Mutating a nanobody against Bacillus acyl carrier protein

The target was acyl carrier protein from Bacillus: MTNVTGTKFTYEQVQDVIITVIKEEASVDEVALDATLQDLDVDSLLFAEIMIVLQDEFDQELEVEEHLNPKESKPTVNDMVKAVYTCLQV

The starting nanobody, numbered sequentially along the chain, was: EVQLVESGGRLVRTGGSLRLSCAASGRTSRLSKTGWFRQAPGKEREVVAAIKLYTGSTWHADFVKGRFTISRDNAKNTVYLQMNSLKPEDTAVYYCAASDRRDRNRIYVYWGQGTQVTVSS

This is the structural model for those sequences.
């Protein structure tokens, strides 16, 4: 793999990273895109830890609350992927 | 509890190529990034290249840009340094190092023992 300075991540790359990080941090074997974070036992503390890992990996702050649907009380993995991807397009 | 083992260092001629390997074992999910460092006799240790665990994003120092390439094999927990167009100035002990993602300063805390690269005229 060569130098990737300034190259934008594709949606699929972002999705794969997030799924992998959730599996590792939440100690789960499978992560469905339509699973809620609650379904995966991701509480607010674990969510914050996952976001710290993702921010380090992508080298930027990821203010995902700005991009989540304000009417949803239980975000899914897919909602998280969309929010992170949107942050990375800025 | 993370062990890093370098291999691949040897004597090569100017203009030659060499690939170094860094095999990681233990609790490798704790790693944030892995990098290559080098230290020539009488000089301070310097960072050569680094790669992120999950994204695979890479960074290379200017003095090796275009000649050295860091890469990662997802299946083997192994990071490589491909070194091309080698010069006598590249002669050094090369170290693999990795940071722990729980370390807020992101400093390199795990170190291999080093592998000697010697580039002859």
């Amino acid at each position: 793999m060569t130098n990737v300075t300034g190259t934008k991540f594709t949606y699929e790359q972002v999705q794969d990273v997030i799924i992998t990080v959730i599996k590792e941090e939440a100690s789960v074997d499978e992560v469905a895109l339509d699973a809620t974070l609650q379904d995966l036992d991701v509480d607010s503390l674990l969510f914050a830890e996952i976001m710290i890992v993702l921010q380090d990996e992508f080298d930027q702050e990821l203010e995902v609350e700005e991009h989540l649907n304000p009417k949803e009380s239980k975000p899914t993995v897919n909602d998280m992927v969309k929010a992170v991807y949107t942050c990375l397009q800025v | 509890e993370v062990q890093l083992v370098e291999s691949g260092g040897r004597l090569v001629r100017t203009g030659g190529s060499l690939r170094l390997s860094c095999a990681a074992s233990g609790r490798t999910s704790r790693l944030s990034k892995t990098g290559w460092f080098r230290q020539a006799p009488g000089k301070e240790r310097e960072v050569v290249a680094a790669i992120k665990l999950y994204t695979g994003s890479t960074w290379h120092a200017d003095f090796v840009k275009g000649r050295f390439t860091i890469s990662r094999d997802n299946a083997k927990n192994t990071v490589y340094l491909q070194m091309n167009s080698l010069k006598p100035e590249d002669t050094a002990v090369y170290y693999c190092a990795a940071s722990d993602r729980r370390d807020r300063n992101r400093i390199y805390v795990y170190w291999g023992q080093g592998t000697q690269v010697t580039v002859s005229s």

Every structure and effect described here was computed, and none was confirmed by experiment.

With Y54R and S57L introduced, the starting nanobody was predicted to remain the better binder, so it stayed as the baseline. Y54, in CDR2, had rested against target T20, V21, V53 and E57, while S57 only grazed target F9. The variant could not be placed reliably on the target. Arginine may have suited that partly hydrophobic patch poorly, though its effect was not separated from that of S57L.

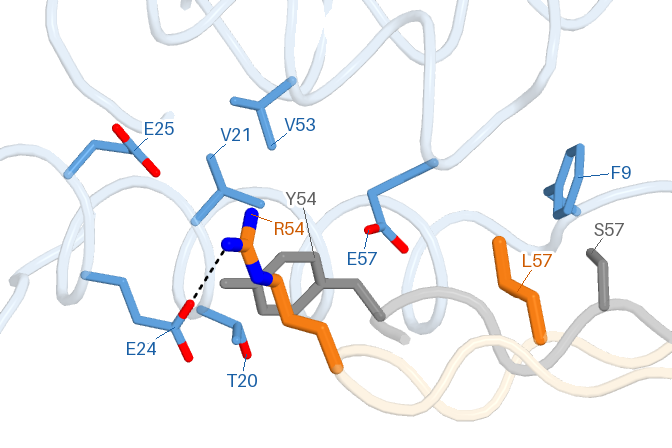
Y54R and S57L near target F9, T20, V21, V53 and E57, with old side chains gray, new ones orange and target residues blue. Throughout, dashed lines are the polar contacts of just the one model drawn; a bond that most other predictions lack is treated as absent in the text.

Set against the baseline, the S32G and K52R variant had about the same predicted binding. Glycine at CDR1 position 32 gave up a hydrogen bond to target D56, while R52 in CDR2 added a salt bridge to D56 and kept the one to target D59. In CDR3, R101 and R102 gained salt bridges to target E24 and E25. Gains and losses may have cancelled, and neither mutation was kept.

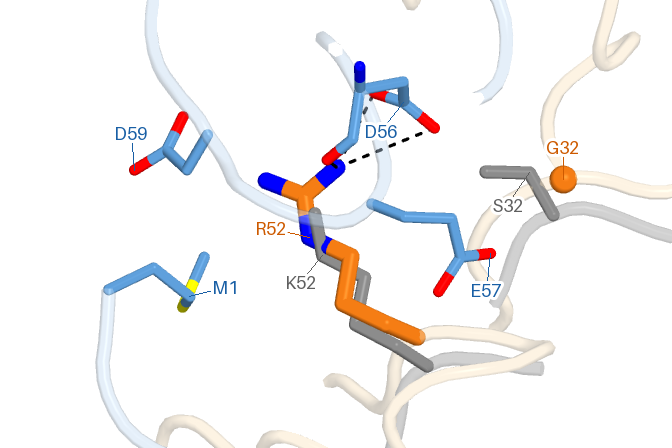
K52R and S32G beside target D56, E57 and D59.

With S32G and T58M, predicted engagement of the target strengthened. The hydrogen bond to target D56 disappeared again, but M58 in CDR2 settled against target V4, where threonine had only skimmed the N-terminus. The nanobody shifted, and its R101 and R104 formed salt bridges with target E24 and E49, although R101 left target V53. The longer hydrophobic side chain or the new charge pairs could have helped. Both mutations entered the baseline.

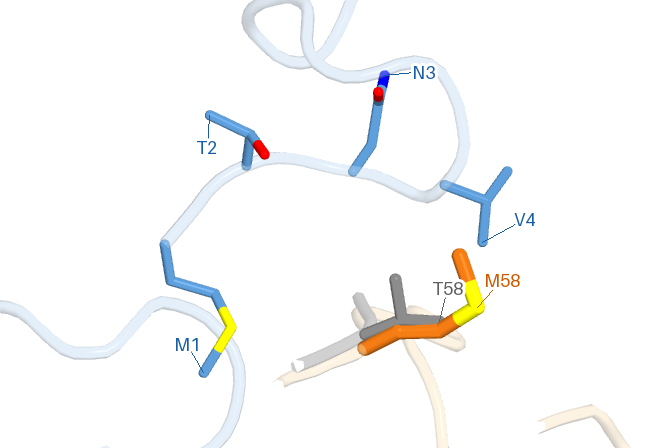
T58M beside target M1, T2, N3 and V4.

Y54L with R104P came out behind the baseline in predicted binding. L54 reached target V17 and held on to E57, but lost T20, V21 and V53. Proline removed the CDR3 salt bridge to target E49, and in the shifted complex binder L53 lost its backbone hydrogen bond to target E57. Either mutation could have been responsible.

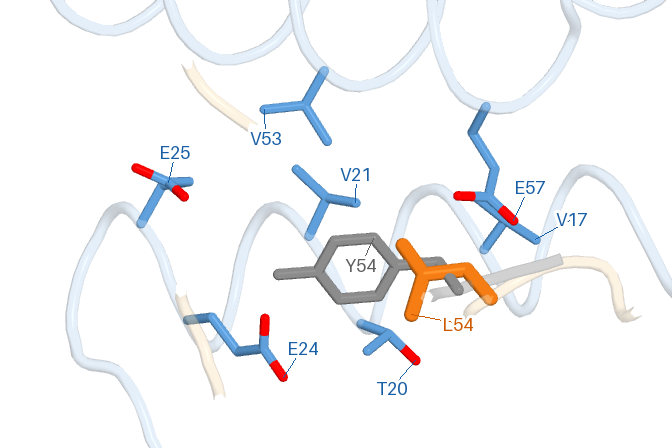
Y54L among target V17, T20, V21, V53 and E57.

The pairing of T55S and R104P seemed to hurt modelled binding. T55 in CDR2 had nestled against target F9, V17 and F58 while hydrogen bonding to target E57. Serine retains the hydroxyl but lacks the methyl group that probably suited those hydrophobic neighbours. However, no dependable complex emerged, and the loss of binder R104 could also have explained the result.

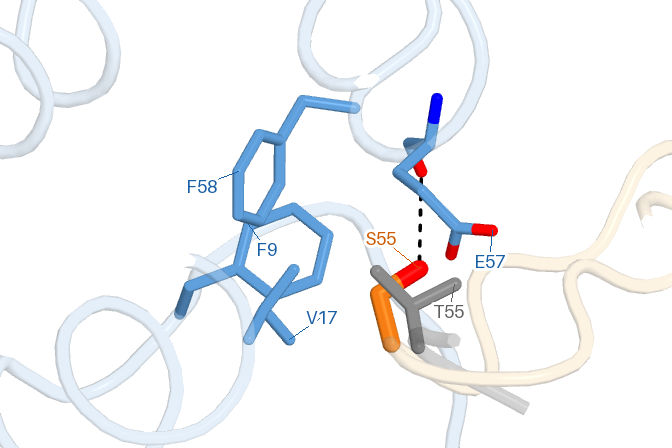
T55S among target F9, V17, E57 and F58.

When Y54M and M58H went in, the baseline was still expected to be the better binder. These mutations removed the aromatic ring lying against target T20, V21 and V53 and the methionine touching target V4. Poorer hydrophobic packing was a plausible cause, but the variant's placement was too uncertain to show it.

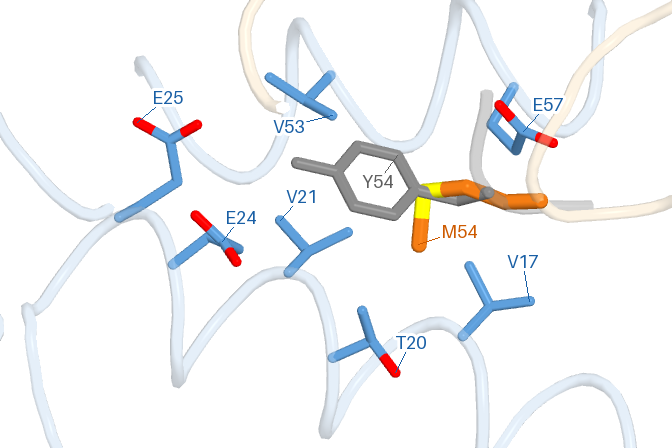
Y54M near target T20, V21, V53 and E57.

Compared with the baseline, the L53H and R106H variant was indistinguishable in computed binding. H53 preserved the backbone hydrogen bond to target E57, a contact that needs no particular side chain. In CDR3, H106 replaced a salt bridge to target D56 with a hydrogen bond. The nanobody moved, its R101 trading target E24 for V53 and its R104 leaving target E49. The contacts did not explain why these losses cost so little. The baseline was unchanged.

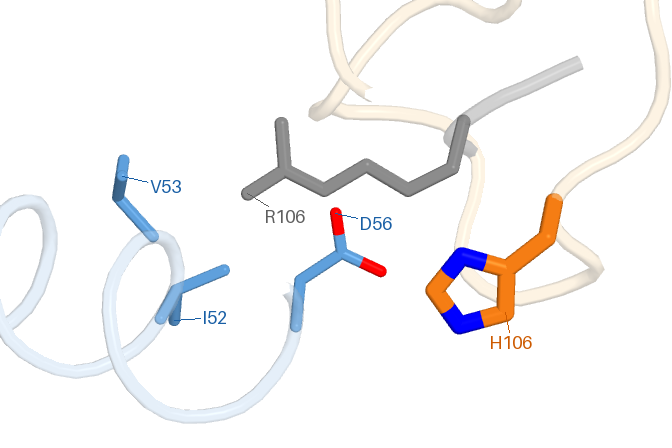
R106H beside target I52, V53 and D56.

With M58T and R106G, predicted engagement waned. The restored threonine barely reached target N3 and V4, and glycine left nothing to pair with target D56. Binder R104 also lost target E49 as the complex rearranged. Since histidine had been tolerated at 106, losing its polar contact altogether may have mattered, as may the reduced packing at 58.

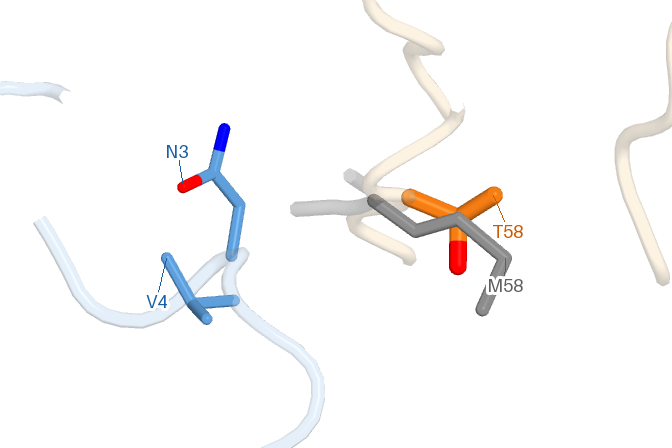
M58T beside target N3 and V4.

Y54F with R104G fell behind the baseline in the binding prediction. Phenylalanine kept the ring and dropped only the hydroxyl, whereas glycine removed the charge facing target E49 and may have loosened CDR3. Without a trustworthy complex or a single mutant, the cause remained open.

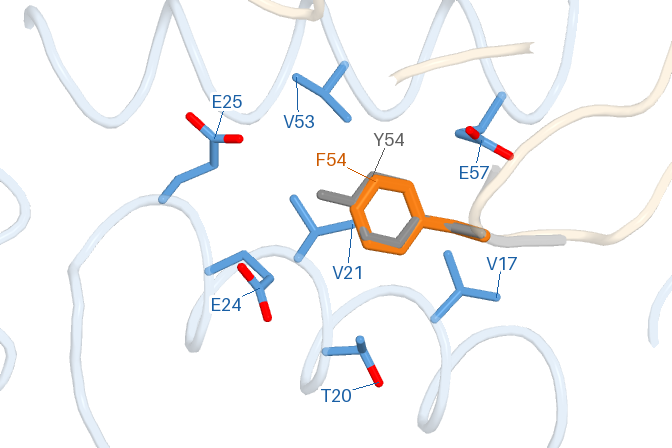
Y54F near target T20, V21, E24, V53 and E57.

Y54L together with R106G appeared to harm predicted binding. The variant had a smaller side chain where tyrosine had met target V21 and V53, and it lacked the arginine paired with target D56. No clear binding arrangement was found. Both variants containing R106G had now lost ground, which cast suspicion on that mutation without isolating it.

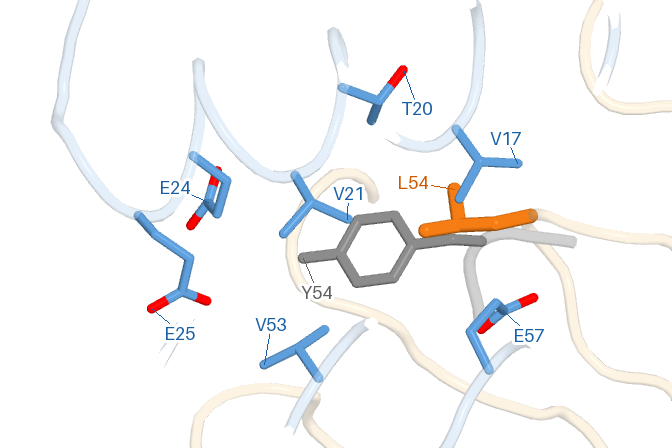
Y54L with target V17, T20, V21, V53 and E57 around it.

Once L53R and S57I were made, the baseline was outperformed in predicted binding. R53 kept the backbone hydrogen bond to target E57 and added a salt bridge to target E24, which leucine could not offer. I57 packed against target F9, which serine had hardly reached. Binder Y54 also gained a hydrogen bond to target E24, and binder R101 and R102 formed salt bridges with target E25. Both mutations plausibly suited their surroundings, with a positive charge beside an acid and a hydrophobic group beside an aromatic ring. Both were carried forward.

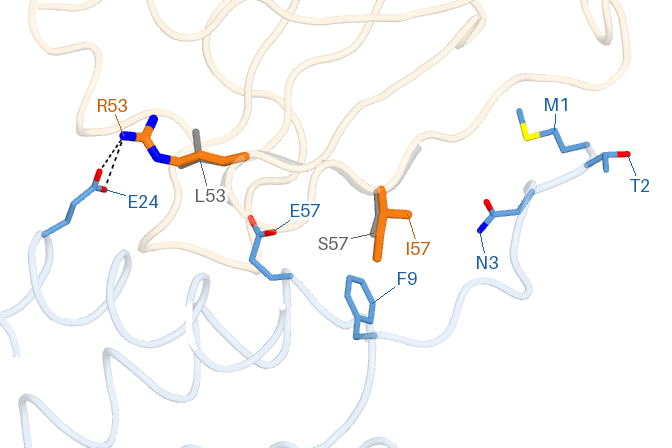
S57I and L53R near target F9, E24 and E57.

Against this new baseline, the Y54L and M58K variant was predicted to bind far better, and both mutations were kept. L54 lay against target V17, T20 and E57 and retained its backbone hydrogen bond, giving up tyrosine's contacts with target V21, E24 and V53. K58 only brushed target T5, much as M58 by then only brushed V4. Binder S29 gained contact with target E24, while binder K52 packed against target D56 and D59 but lost its salt bridge to D59.

These contacts did not readily explain so large a gain. Y54L had lost twice before, but in a different background and each time alongside removal of a CDR3 arginine. Those partners may have masked a benefit, leucine may have needed R53 and I57 nearby, or lysine's charge may have helped against this acidic target.

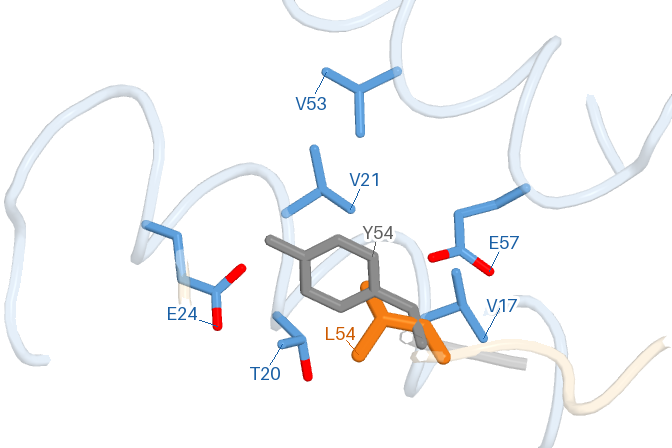
Y54L beside target V17, T20, V21, E24, V53 and E57.

With T55Y and R101P, modelled engagement dropped sharply, and no reliable complex was obtained. Tyrosine was probably too bulky for threonine's place among target F9, V17, E57 and F58. Proline removed the arginine that bridged to target E24 and E25, and may also have distorted CDR3. Either change might have been enough.

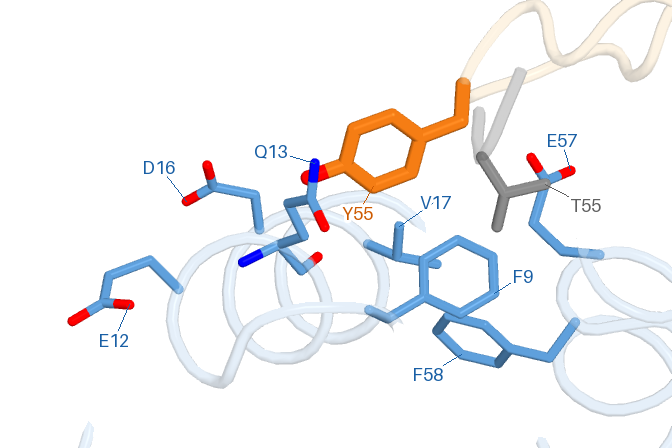
T55Y near target F9, V17, E57 and F58.

K52Y with R101Y trailed the baseline in predicted binding. The tyrosines retained much of the packing, with Y52 hydrogen bonding to target D59 and Y101 to target E25. However, the salt bridges from these positions to target D56, E24 and E25 were gone, and binder I57 lost target T5. New contacts with the target's N-terminus did not compensate, suggesting that charge mattered at one or both positions.

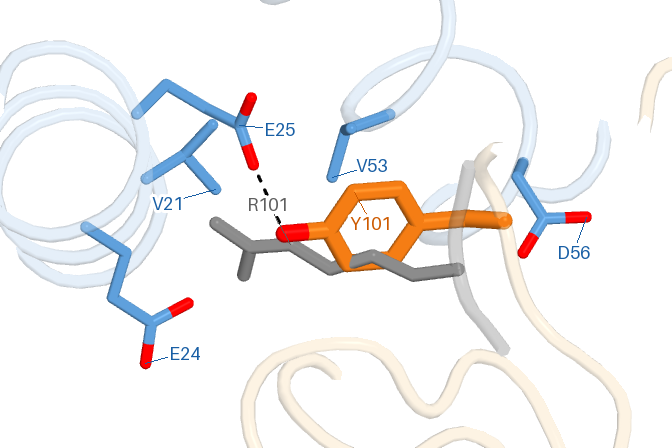
R101Y beside target E24, E25 and V53.

I57V with R106S seemed to make little difference to computed binding, and neither was adopted. V57 still touched target F9, exchanging T5 and F58 for T7, while binder T55 lost target V17. S106 hydrogen bonded to target D56 in place of the salt bridge, and binder K52 regained its salt bridge to target D59. As with histidine, a neutral polar contact from 106 appeared sufficient.

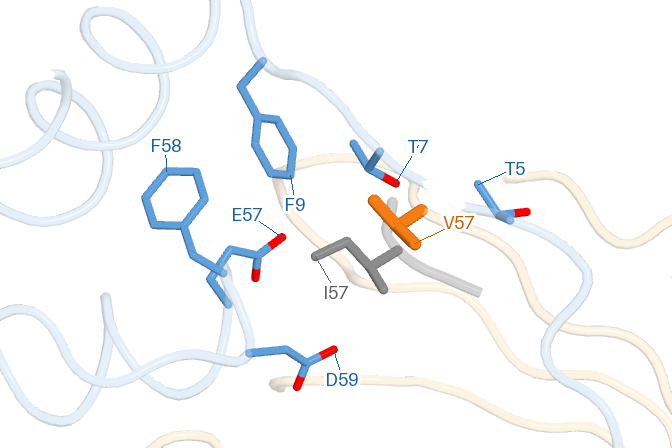
I57V among target T5, T7, F9 and F58.

After R53H and L54K were introduced, the baseline was predicted to be the better binder by far. Histidine, being mostly uncharged, was unlikely to sustain the salt bridge to target E24, and lysine put a charge where leucine had met target V17 and T20. The variant's position on the target was unresolved, but the result echoed the earlier loss involving Y54R.

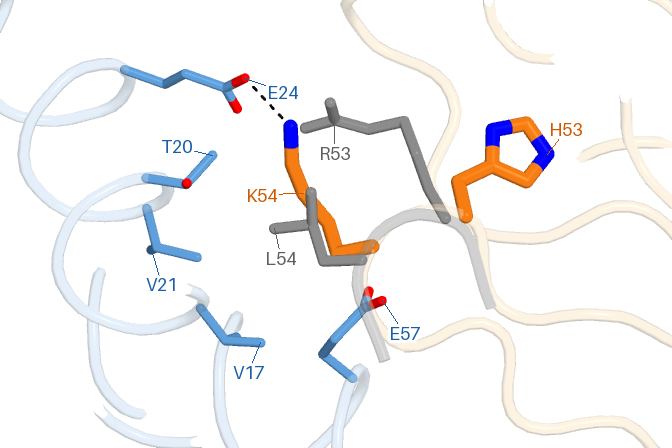
L54K and R53H near target V17, T20, E24 and E57.

The best design overall came from the Y54L and M58K variant and was predicted to bind far better than the starting nanobody. Relative to the start, it carried S32G, L53R, Y54L, S57I and T58K: EVQLVESGGRLVRTGGSLRLSCAASGRTSRLGKTGWFRQAPGKEREVVAAIKRLTGIKWHADFVKGRFTISRDNAKNTVYLQMNSLKPEDTAVYYCAASDRRDRNRIYVYWGQGTQVTVSS

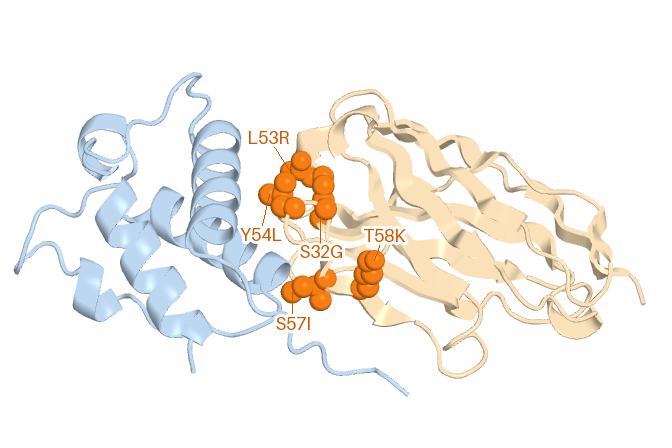
The whole final complex, with the target pale blue, the binder pale orange and side chains that differ from the start shown as orange spheres.

For this target, the predictions favored a compact hydrophobic centre in CDR2 surrounded by positive charge. The centre consisted of leucine at 54 against target V17 and T20, threonine at 55 packing on target F9 and F58 while hydrogen bonding to E57, and isoleucine or valine at 57 against target F9. Around it, arginines at 53, 101 and 102 paired with target E24 and E25, and lysine or arginine at 52 faced target D56 and D59. Position 106 appeared to need a side chain able to bond with target D56, whether arginine, histidine or serine.

The predictions disfavored variants with a positive charge at 54, serine or tyrosine at 55, neutral replacements at 52 and 101, proline or glycine at 104, or glycine at 106. Because the mutations always came in pairs, each of these single-position preferences remained an inference.